The target is 5-hydroxyisourate hydrolase.

Target sequence: MSLSTHVLDAAKGLPAAGVAVRLDRRGEDGAWTTLAEASTDADGRIKEWGVLPQEGVHRLTFGTEGLSEFYPEVAVAFTIGDPGRHYHVPLLISPFAYSTYRGS

Starting nanobody, numbered sequentially along the chain: QVQLQESGGGLVQPGGSLRLSCAASGFTSRILLMYWVRQAPEKGLEWVSTILWNNGITYYKDSVKGRFTVSRDNAKNTLYLQMNSLKPEDAAQYYCATWAIDDYELEEYRGQGTQVTVSS

Structure prediction before any mutation:
């Protein structure tokens, strides 16, 4: 697998299970195409999307209403330059802050 | 991998204070947050307090707000919990825990715990 994510409730230090996440890819016209949708597992992870990532700009959109009223949705765009590499793009979220990083 | 070592537990009277410490060590980790959980006999784990490692933002369980203060020393990778005005219901085994980057993934680590006893 070349793309994974992990959602944490950063206020409580707990993985966030059942968070819906959409994976989109941006085309040359600037329009987004949905490649996959999945939900985080009991450990707060998505390890498989059913598709292989391609080169280009991608976006993970997290449905975070259960974790934050202020941030009901978080969208994180990122670039895949080498689709042969593994990318880990987690979300740490609390009621009034979130952070993300590239693990690889 | 990350290793966590708690210390500072003990016996105090109601209204007393204790300061817990948790030292983190290990090659392969960037600490993202650290937190305290506690477990009283025959109870599940209960979250107490969290500190985000990079910016120092803190969160507290409502029942400990104003009595407990979580802090960190980033240079020593050490988490602290100052516990004031201790009550009998605070008696528990206190564990420190962290989410850290290990081999490109987030992993959770937990220490062995330190016992806090509050008795009259």
């Amino acid at each position: 697998m070349s793309l994974s994510t992990h959602v944490l409730d950063a206020a409580k230090g707990l993985p966030a299970a059942g968070v819906a996440v959409r994976l989109d890819r941006r085309g040359e016209d600037g329009a987004w195409t949905t490649l996959a949708e999945a939900s985080t597992d009991a450990d707060g992870r998505i390890k498989e999307w059913g598709v292989l990532p391609q080169e280009g700009v991608h976006r993970l959109t997290f449905g975070t209403e259960g974790l934050s009223e202020f941030y009901p949705e978080v969208a994180v765009a990122f670039t895949i330059g080498d689709p042969g590499r593994h990318y880990h793009v987690p979300l740490l979220i609390s009621p009034f802050a979130y952070s993300t990083y590239r693990g690889s | 991998q990350v290793q966590l070592q708690e210390s500072g537990g003990g016996l105090v009277q109601p209204g007393g204070s204790l300061r817990l410490s948790c030292a983190a060590s290990g090659f392969t980790s960037r600490i993202l947050l650290m937190y305290w959980v506690r477990q009283a006999p025959e109870k599940g784990l209960e979250w107490v307090s969290t500190i985000l490692w990079n910016n120092g933002i803190t969160y507290y369980k409502d029942s400990v707000k104003g009595r407990f203060t979580v802090s960190r020393d980033n240079a020593k990778n050490t988490l602290y919990l100052q516990m004031n005005s201790l009550k009998p219901e605070d008696a528990a085994q206190y564990y420190c825990a962290t989410w850290a980057i290990d081999d490109y993934e987030l992993e959770e680590y937990r220490g062995q715990g330190t016992q806090v006893t509050v008795s009259s």

All structures and outcomes here come from comparing computed predictions, and none is measured.

## Trial 1: T50H/I101M

What's the verdict on T50H/I101M?

Prediction: Unfavourable, with weaker binding expected.

The binder gains a bulkier histidine in CDR2 and a flexible methionine in CDR3. Neither design can be placed reliably on the target, so contacts cannot explain the drop. The starting design remains the running best.

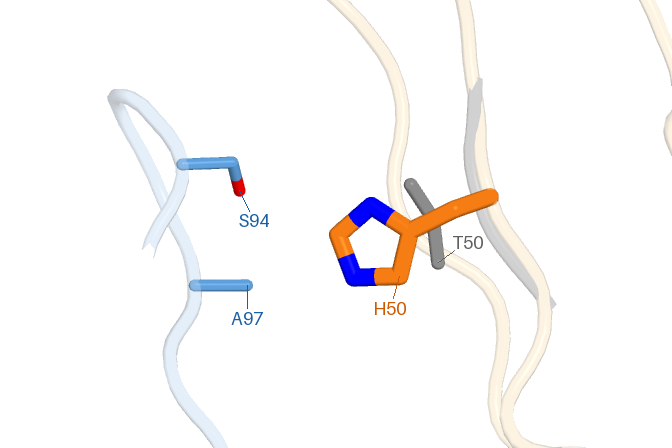
T50H near target Ser94 and Ala97, with the old binder laid onto the new pose (old side chain gray, new orange, target residues blue). Only one of the repeated predictions is pictured each time, with dashes for its possible hydrogen bonds; the text follows the consensus of the predictions, so the two can differ.

## Trial 2: Y104Q

Y104Q: keep or toss, binding-wise?

Prediction: Either, as modelled binding hardly changes.

Glutamine replaces an aromatic ring in CDR3 and rests against target Ser104. That contact brings no clear advantage, so the mutation is left behind.

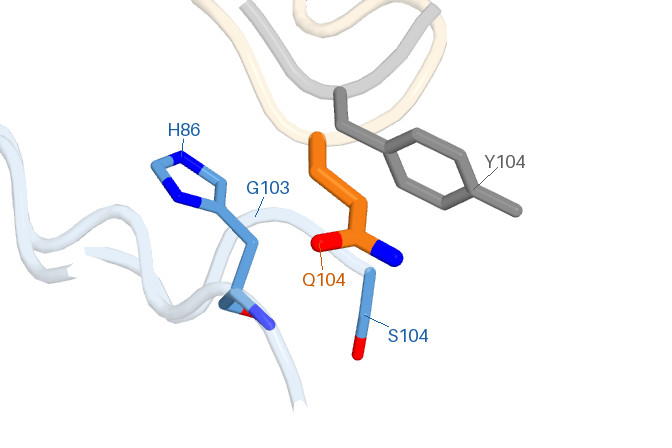
Y104Q with target His86, Gly103 and Ser104.

## Trial 3: T50S

Which binds more tightly, the T50S variant or the running best?

Prediction: Neither; they look equivalent.

Serine keeps threonine's hydroxyl and hydrogen-bonds to the backbone of target Ala11. The missing methyl group seems to matter little here, and the binder retains Thr50.

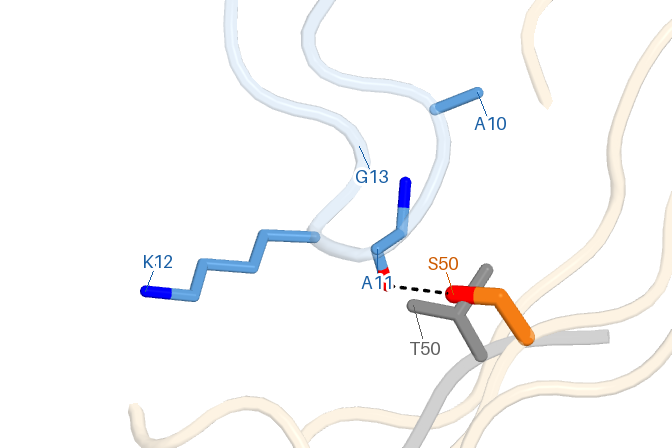
T50S beside target Ala10, Ala11, Lys12 and Gly13.

## Trial 4: Y35N/L106E

Could Y35N/L106E give the binder a tighter hold?

Prediction: Yes, a far tighter hold is expected.

The binder now adopts a well-defined pose. In CDR1, Asn35 hydrogen-bonds to the backbone of target Lys12. In CDR3, Glu106 hydrogen-bonds to target His6, His88 and Tyr101, lies against Leu8 and Pro90, and bonds through its backbone to Arg45.

A carboxylate can accept hydrogen bonds from such a polar cluster, which leucine cannot, although this trial alone cannot divide the credit. Both mutations enter the running best.

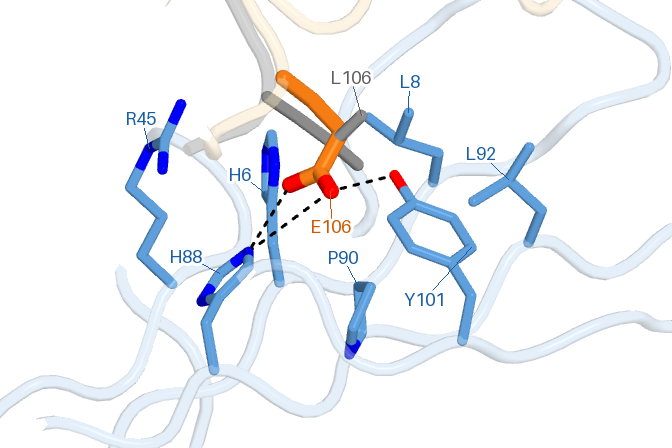
L106E among target His6, Leu8, Arg45, His88, Pro90, Leu92 and Tyr101.

## Trial 5: L33P/N35V

Does L33P/N35V reduce binding to the target?

Prediction: Yes, computed binding falls sharply.

In the running best, binder Leu33 touches target Ala10 and Gly13, and Asn35 bonds to target Lys12. The variant has no dependable pose and is dropped. Proline may distort the CDR1 backbone, while valine's side chain cannot hydrogen-bond; either could be responsible.

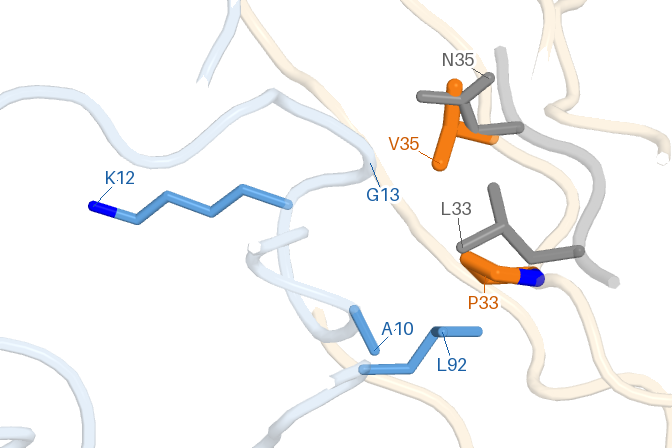
L33P/N35V with target Ala10, Lys12, Gly13 and Leu92.

## Trial 6: Y104K/E105Y

How would you characterise the effect of Y104K/E105Y?

Prediction: Neutral, with modelled binding about the same.

Binder Tyr104 leans on target Gly103, whereas lysine only grazes that area. Binder Tyr105 gives up glutamate's salt bridge to target Arg45, but hydrogen-bonds to His86 and stays against His88. Gains and losses may cancel, and the running best stands.

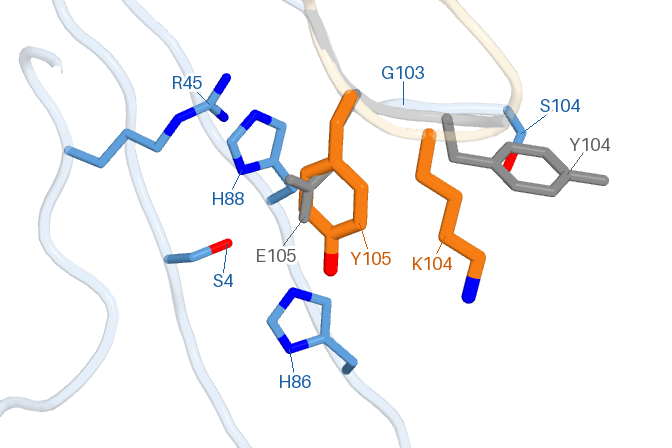
Y104K/E105Y with target Ser4, Arg45, His86, His88, Gly103 and Ser104.

## Trial 7: R30S/Y104G

What's the verdict on R30S/Y104G?

Prediction: Favourable, as computed binding improves.

Binder Arg30 only brushes target Tyr101, and Ser30 makes no lasting contact. Gly104 trades tyrosine's contact with target Gly103 for a backbone-to-backbone hydrogen bond with target Ser104. Glycine's flexibility plausibly lets the two chains meet, though its effect is not isolated. Both mutations are carried forward.

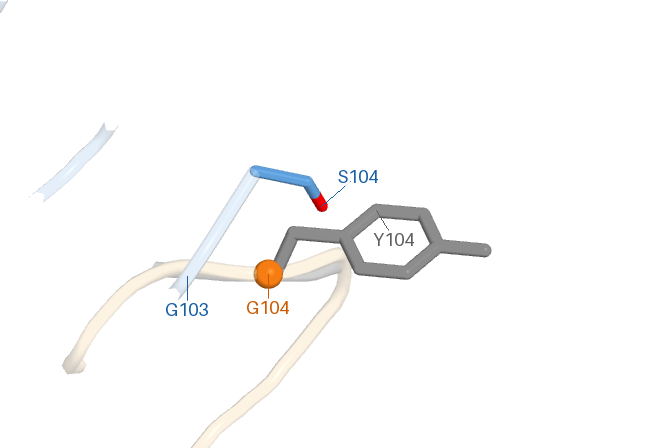
Y104G beside target Gly103 and Ser104.

## Trial 8: L32W

L32W: keep or toss?

Prediction: Toss; expected binding is much worse.

Binder Leu32 makes a hydrophobic contact with target Leu92. With tryptophan there, the binder's placement becomes uncertain. Both side chains are hydrophobic, so the likely problem is fitting a large, rigid ring into leucine's space.

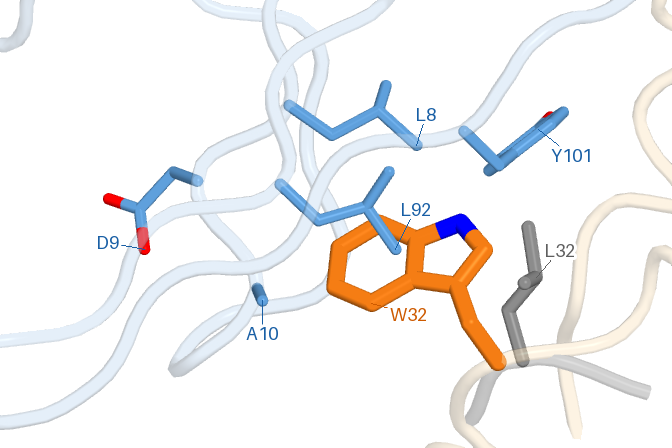
L32W laid onto the earlier design's pose, with target Leu8, Asp9, Ala10, Leu92 and Tyr101.

## Trial 9: N35Y/E106L

Which binds more tightly, the N35Y/E106L variant or the running best?

Prediction: The running best, by a wide computed margin.

Both positions revert to their starting residues. Binder Tyr35 touches target Gly13 and bonds to its backbone. Binder Leu106 keeps the backbone bond to target Arg45 and meets Leu92 and Tyr101, but the hydrogen bonds to His6, His88 and Tyr101 vanish.

Binder Leu33 and Glu105 also lose touch with target Gly13 and His88, respectively. Losing the polar network is the likeliest cause, and the pair is discarded.

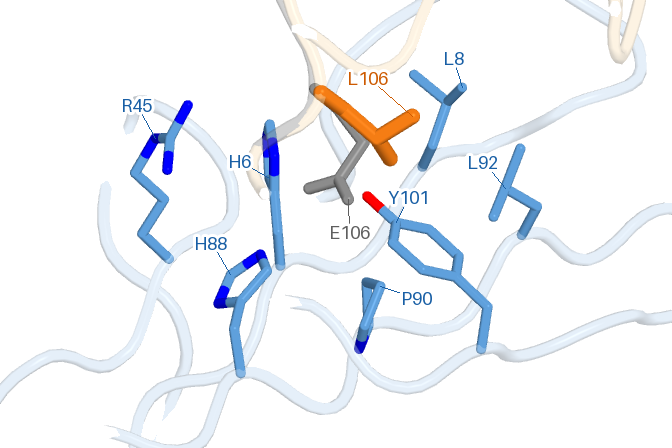
E106L among target His6, Leu8, Arg45, His88, Pro90, Leu92 and Tyr101.

## Trial 10: G104F/E107D

Could G104F/E107D tighten the binder's hold?

Prediction: No, the modelled hold is far looser.

Binder Phe104 sits against target Ser104 without glycine's backbone hydrogen bond. Binder Asp107 skims target Arg45, whereas Glu107 has no regular partner. The lost bond may explain the decline, but the shorter acid could contribute too. Neither mutation is kept.

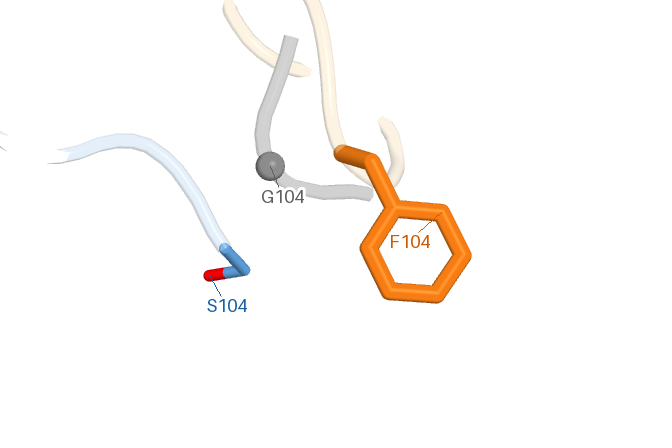
G104F beside target Ser104.

## Trial 11: W99T/I101L

Does W99T/I101L reduce binding?

Prediction: Yes, it is expected to reduce it greatly.

Binder Trp99 spans target His6, Leu8, Gly13 and Pro15 and hydrogen-bonds to the Gly13 backbone, while binder Ile101 meets target Tyr101. The variant cannot be placed reliably and is set aside. Threonine is probably too small to replace the indole ring, though leucine's different shape may also matter.

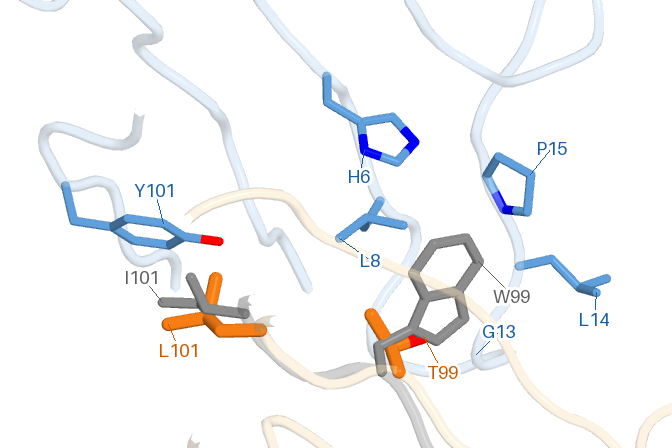
W99T/I101L with target His6, Leu8, Gly13, Leu14, Pro15 and Tyr101.

## Trial 12: I101F

How would you characterise the effect of I101F?

Prediction: Unfavourable, as modelled binding suffers.

Phenylalanine keeps the contact with target Tyr101 and also reaches Gly103, so the contacts alone do not explain the loss. Compact, branched isoleucine may simply fit better, and it stays.

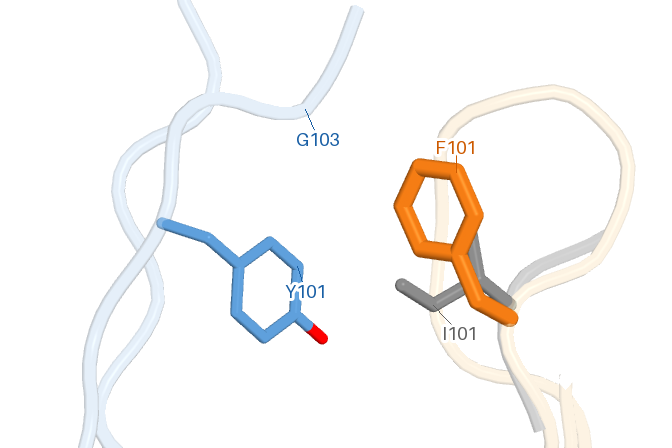
I101F with target Tyr101 and Gly103.

## Trial 13: N35V/I101W

What's the verdict on N35V/I101W?

Prediction: Very unfavourable, with much weaker binding expected.

Binder Val35 loses asparagine's hydrogen bond and scarcely reaches target Lys12 and Gly13. Binder Trp101 lies against target Tyr101 and Gly103.

Elsewhere, binder Leu32 gains contact with target Tyr101 and binder Glu105 forms a salt bridge with target Lys47, but Gly104 loses its bond to target Ser104. The bulky ring may shift CDR3, and the new contacts apparently fail to compensate. The running best is unchanged.

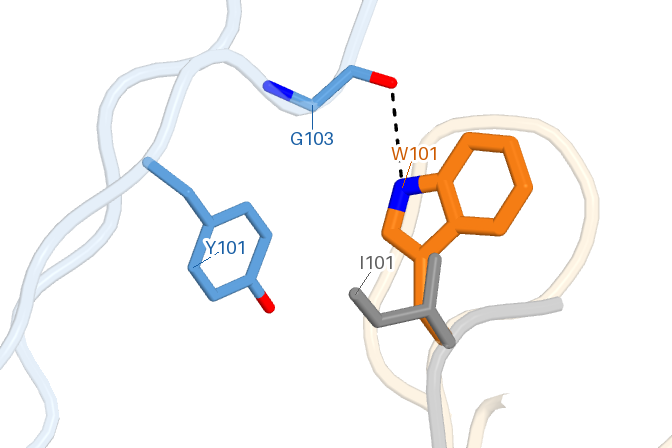
I101W with target Tyr101 and Gly103.

## Trial 14: L32M/W99T

L32M/W99T: keep or toss?

Prediction: Toss; computed binding worsens greatly.

The mutations replace both the leucine against target Leu92 and the tryptophan across target His6, Leu8, Gly13 and Pro15, and the pose becomes uncertain. Both variants containing W99T fare this way, which points to Trp99 without isolating it.

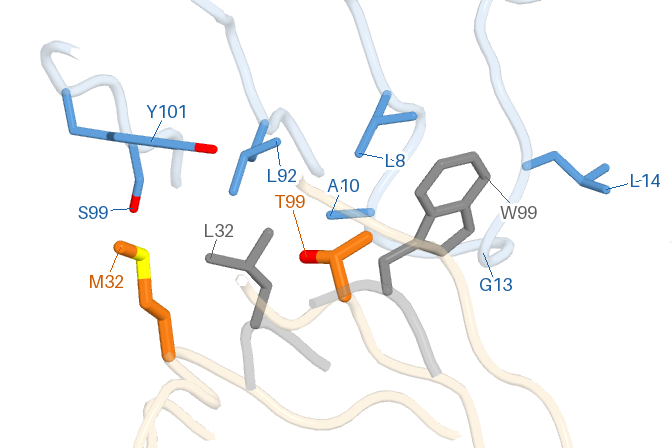
L32M/W99T with target Leu8, Ala10, Gly13, Leu14, Leu92, Ser99 and Tyr101.

## Trial 15: N35Y

Which binds more tightly, the N35Y variant or the running best?

Prediction: The N35Y variant is expected to, and it becomes the running best.

Tyrosine moves the hydrogen bond from the backbone of target Lys12 to that of Gly13. It also settles against Gly13, which binder Leu33 no longer touches. Combining a hydrogen bond with a broad ring may suit this exposed backbone.

This variant differs from that of trial 9 only in having Glu106 instead of leucine, so that large loss traces to E106L. By inference, L106E also drives the gain in trial 4.

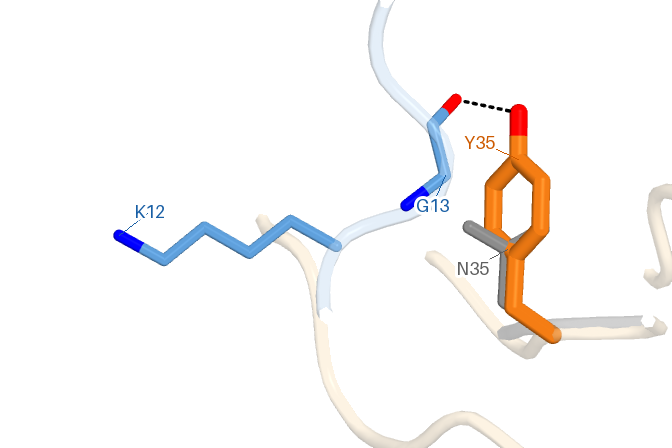
N35Y beside target Lys12 and Gly13.

## Trial 16: T28I

Could T28I give the binder a tighter hold?

Prediction: No, the modelled hold stays similar.

Neither threonine nor isoleucine at this CDR1 position makes sustained contact with the target, so the added hydrophobic surface presumably has nothing to engage. The binder keeps Thr28.

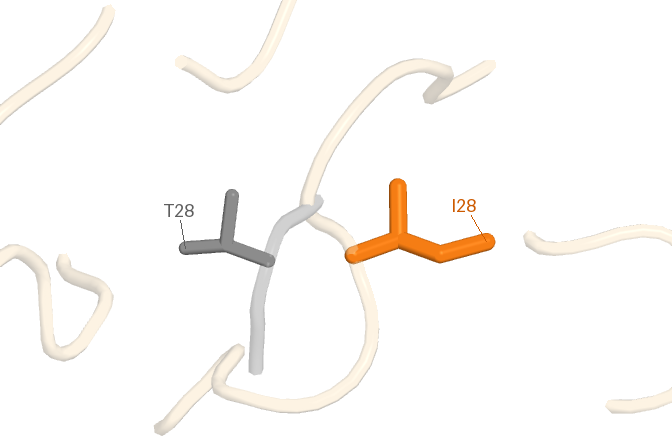
T28I with the old binder laid onto the new pose and no target residue close enough to draw.

## What this target wants

The best design overall comes from trial 15. It carries R30S/Y104G/L106E, with Tyr35 restored, and has a confidently modelled interface and far better predicted binding than the start.

Final sequence: QVQLQESGGGLVQPGGSLRLSCAASGFTSSILLMYWVRQAPEKGLEWVSTILWNNGITYYKDSVKGRFTVSRDNAKNTLYLQMNSLKPEDAAQYYCATWAIDDGEEEEYRGQGTQVTVSS

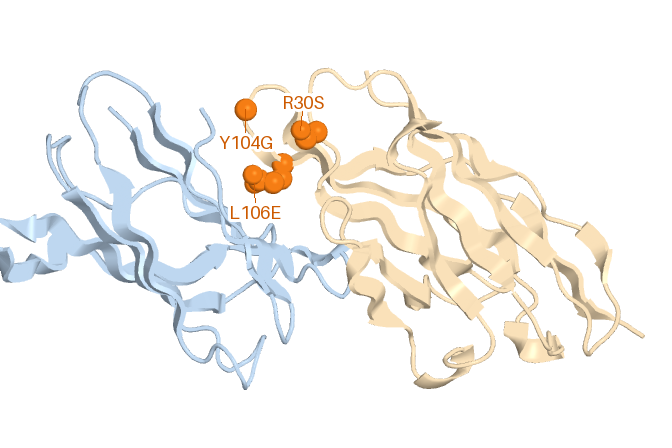
The whole final complex, with the target pale blue, the binder pale orange and side chains that differ from the start as orange spheres.

The predictions most clearly favour glutamate at binder position 106, hydrogen-bonding to target His6, His88 and Tyr101. Elsewhere in CDR3, they favour a broad tryptophan at 99, a compact isoleucine at 101 and probably glycine at 104 for its backbone bond. Binder Glu105 pairs with target Arg45 but appears replaceable.

In CDR1, they favour Leu32 against target Leu92 and Tyr35 against target Gly13. In the final model, binder Trp47 and Thr50 also bond to the backbone of target Ala11, binder Leu33 and Leu52 cover target Ala10, and binder Tyr59 bonds to target Ser94. Of these, Trp47, Leu52 and Tyr59 go untested.

The predictions argue against leucine at 106, tryptophan at 32 and aromatic rings at 101. On evidence from paired mutations only, they also disfavour proline at 33, valine at 35, threonine at 99 and G104F/E107D. Overall, they favour well-matched hydrogen bonds, many to the target's backbone, supported by hydrophobic side chains sized to the available space.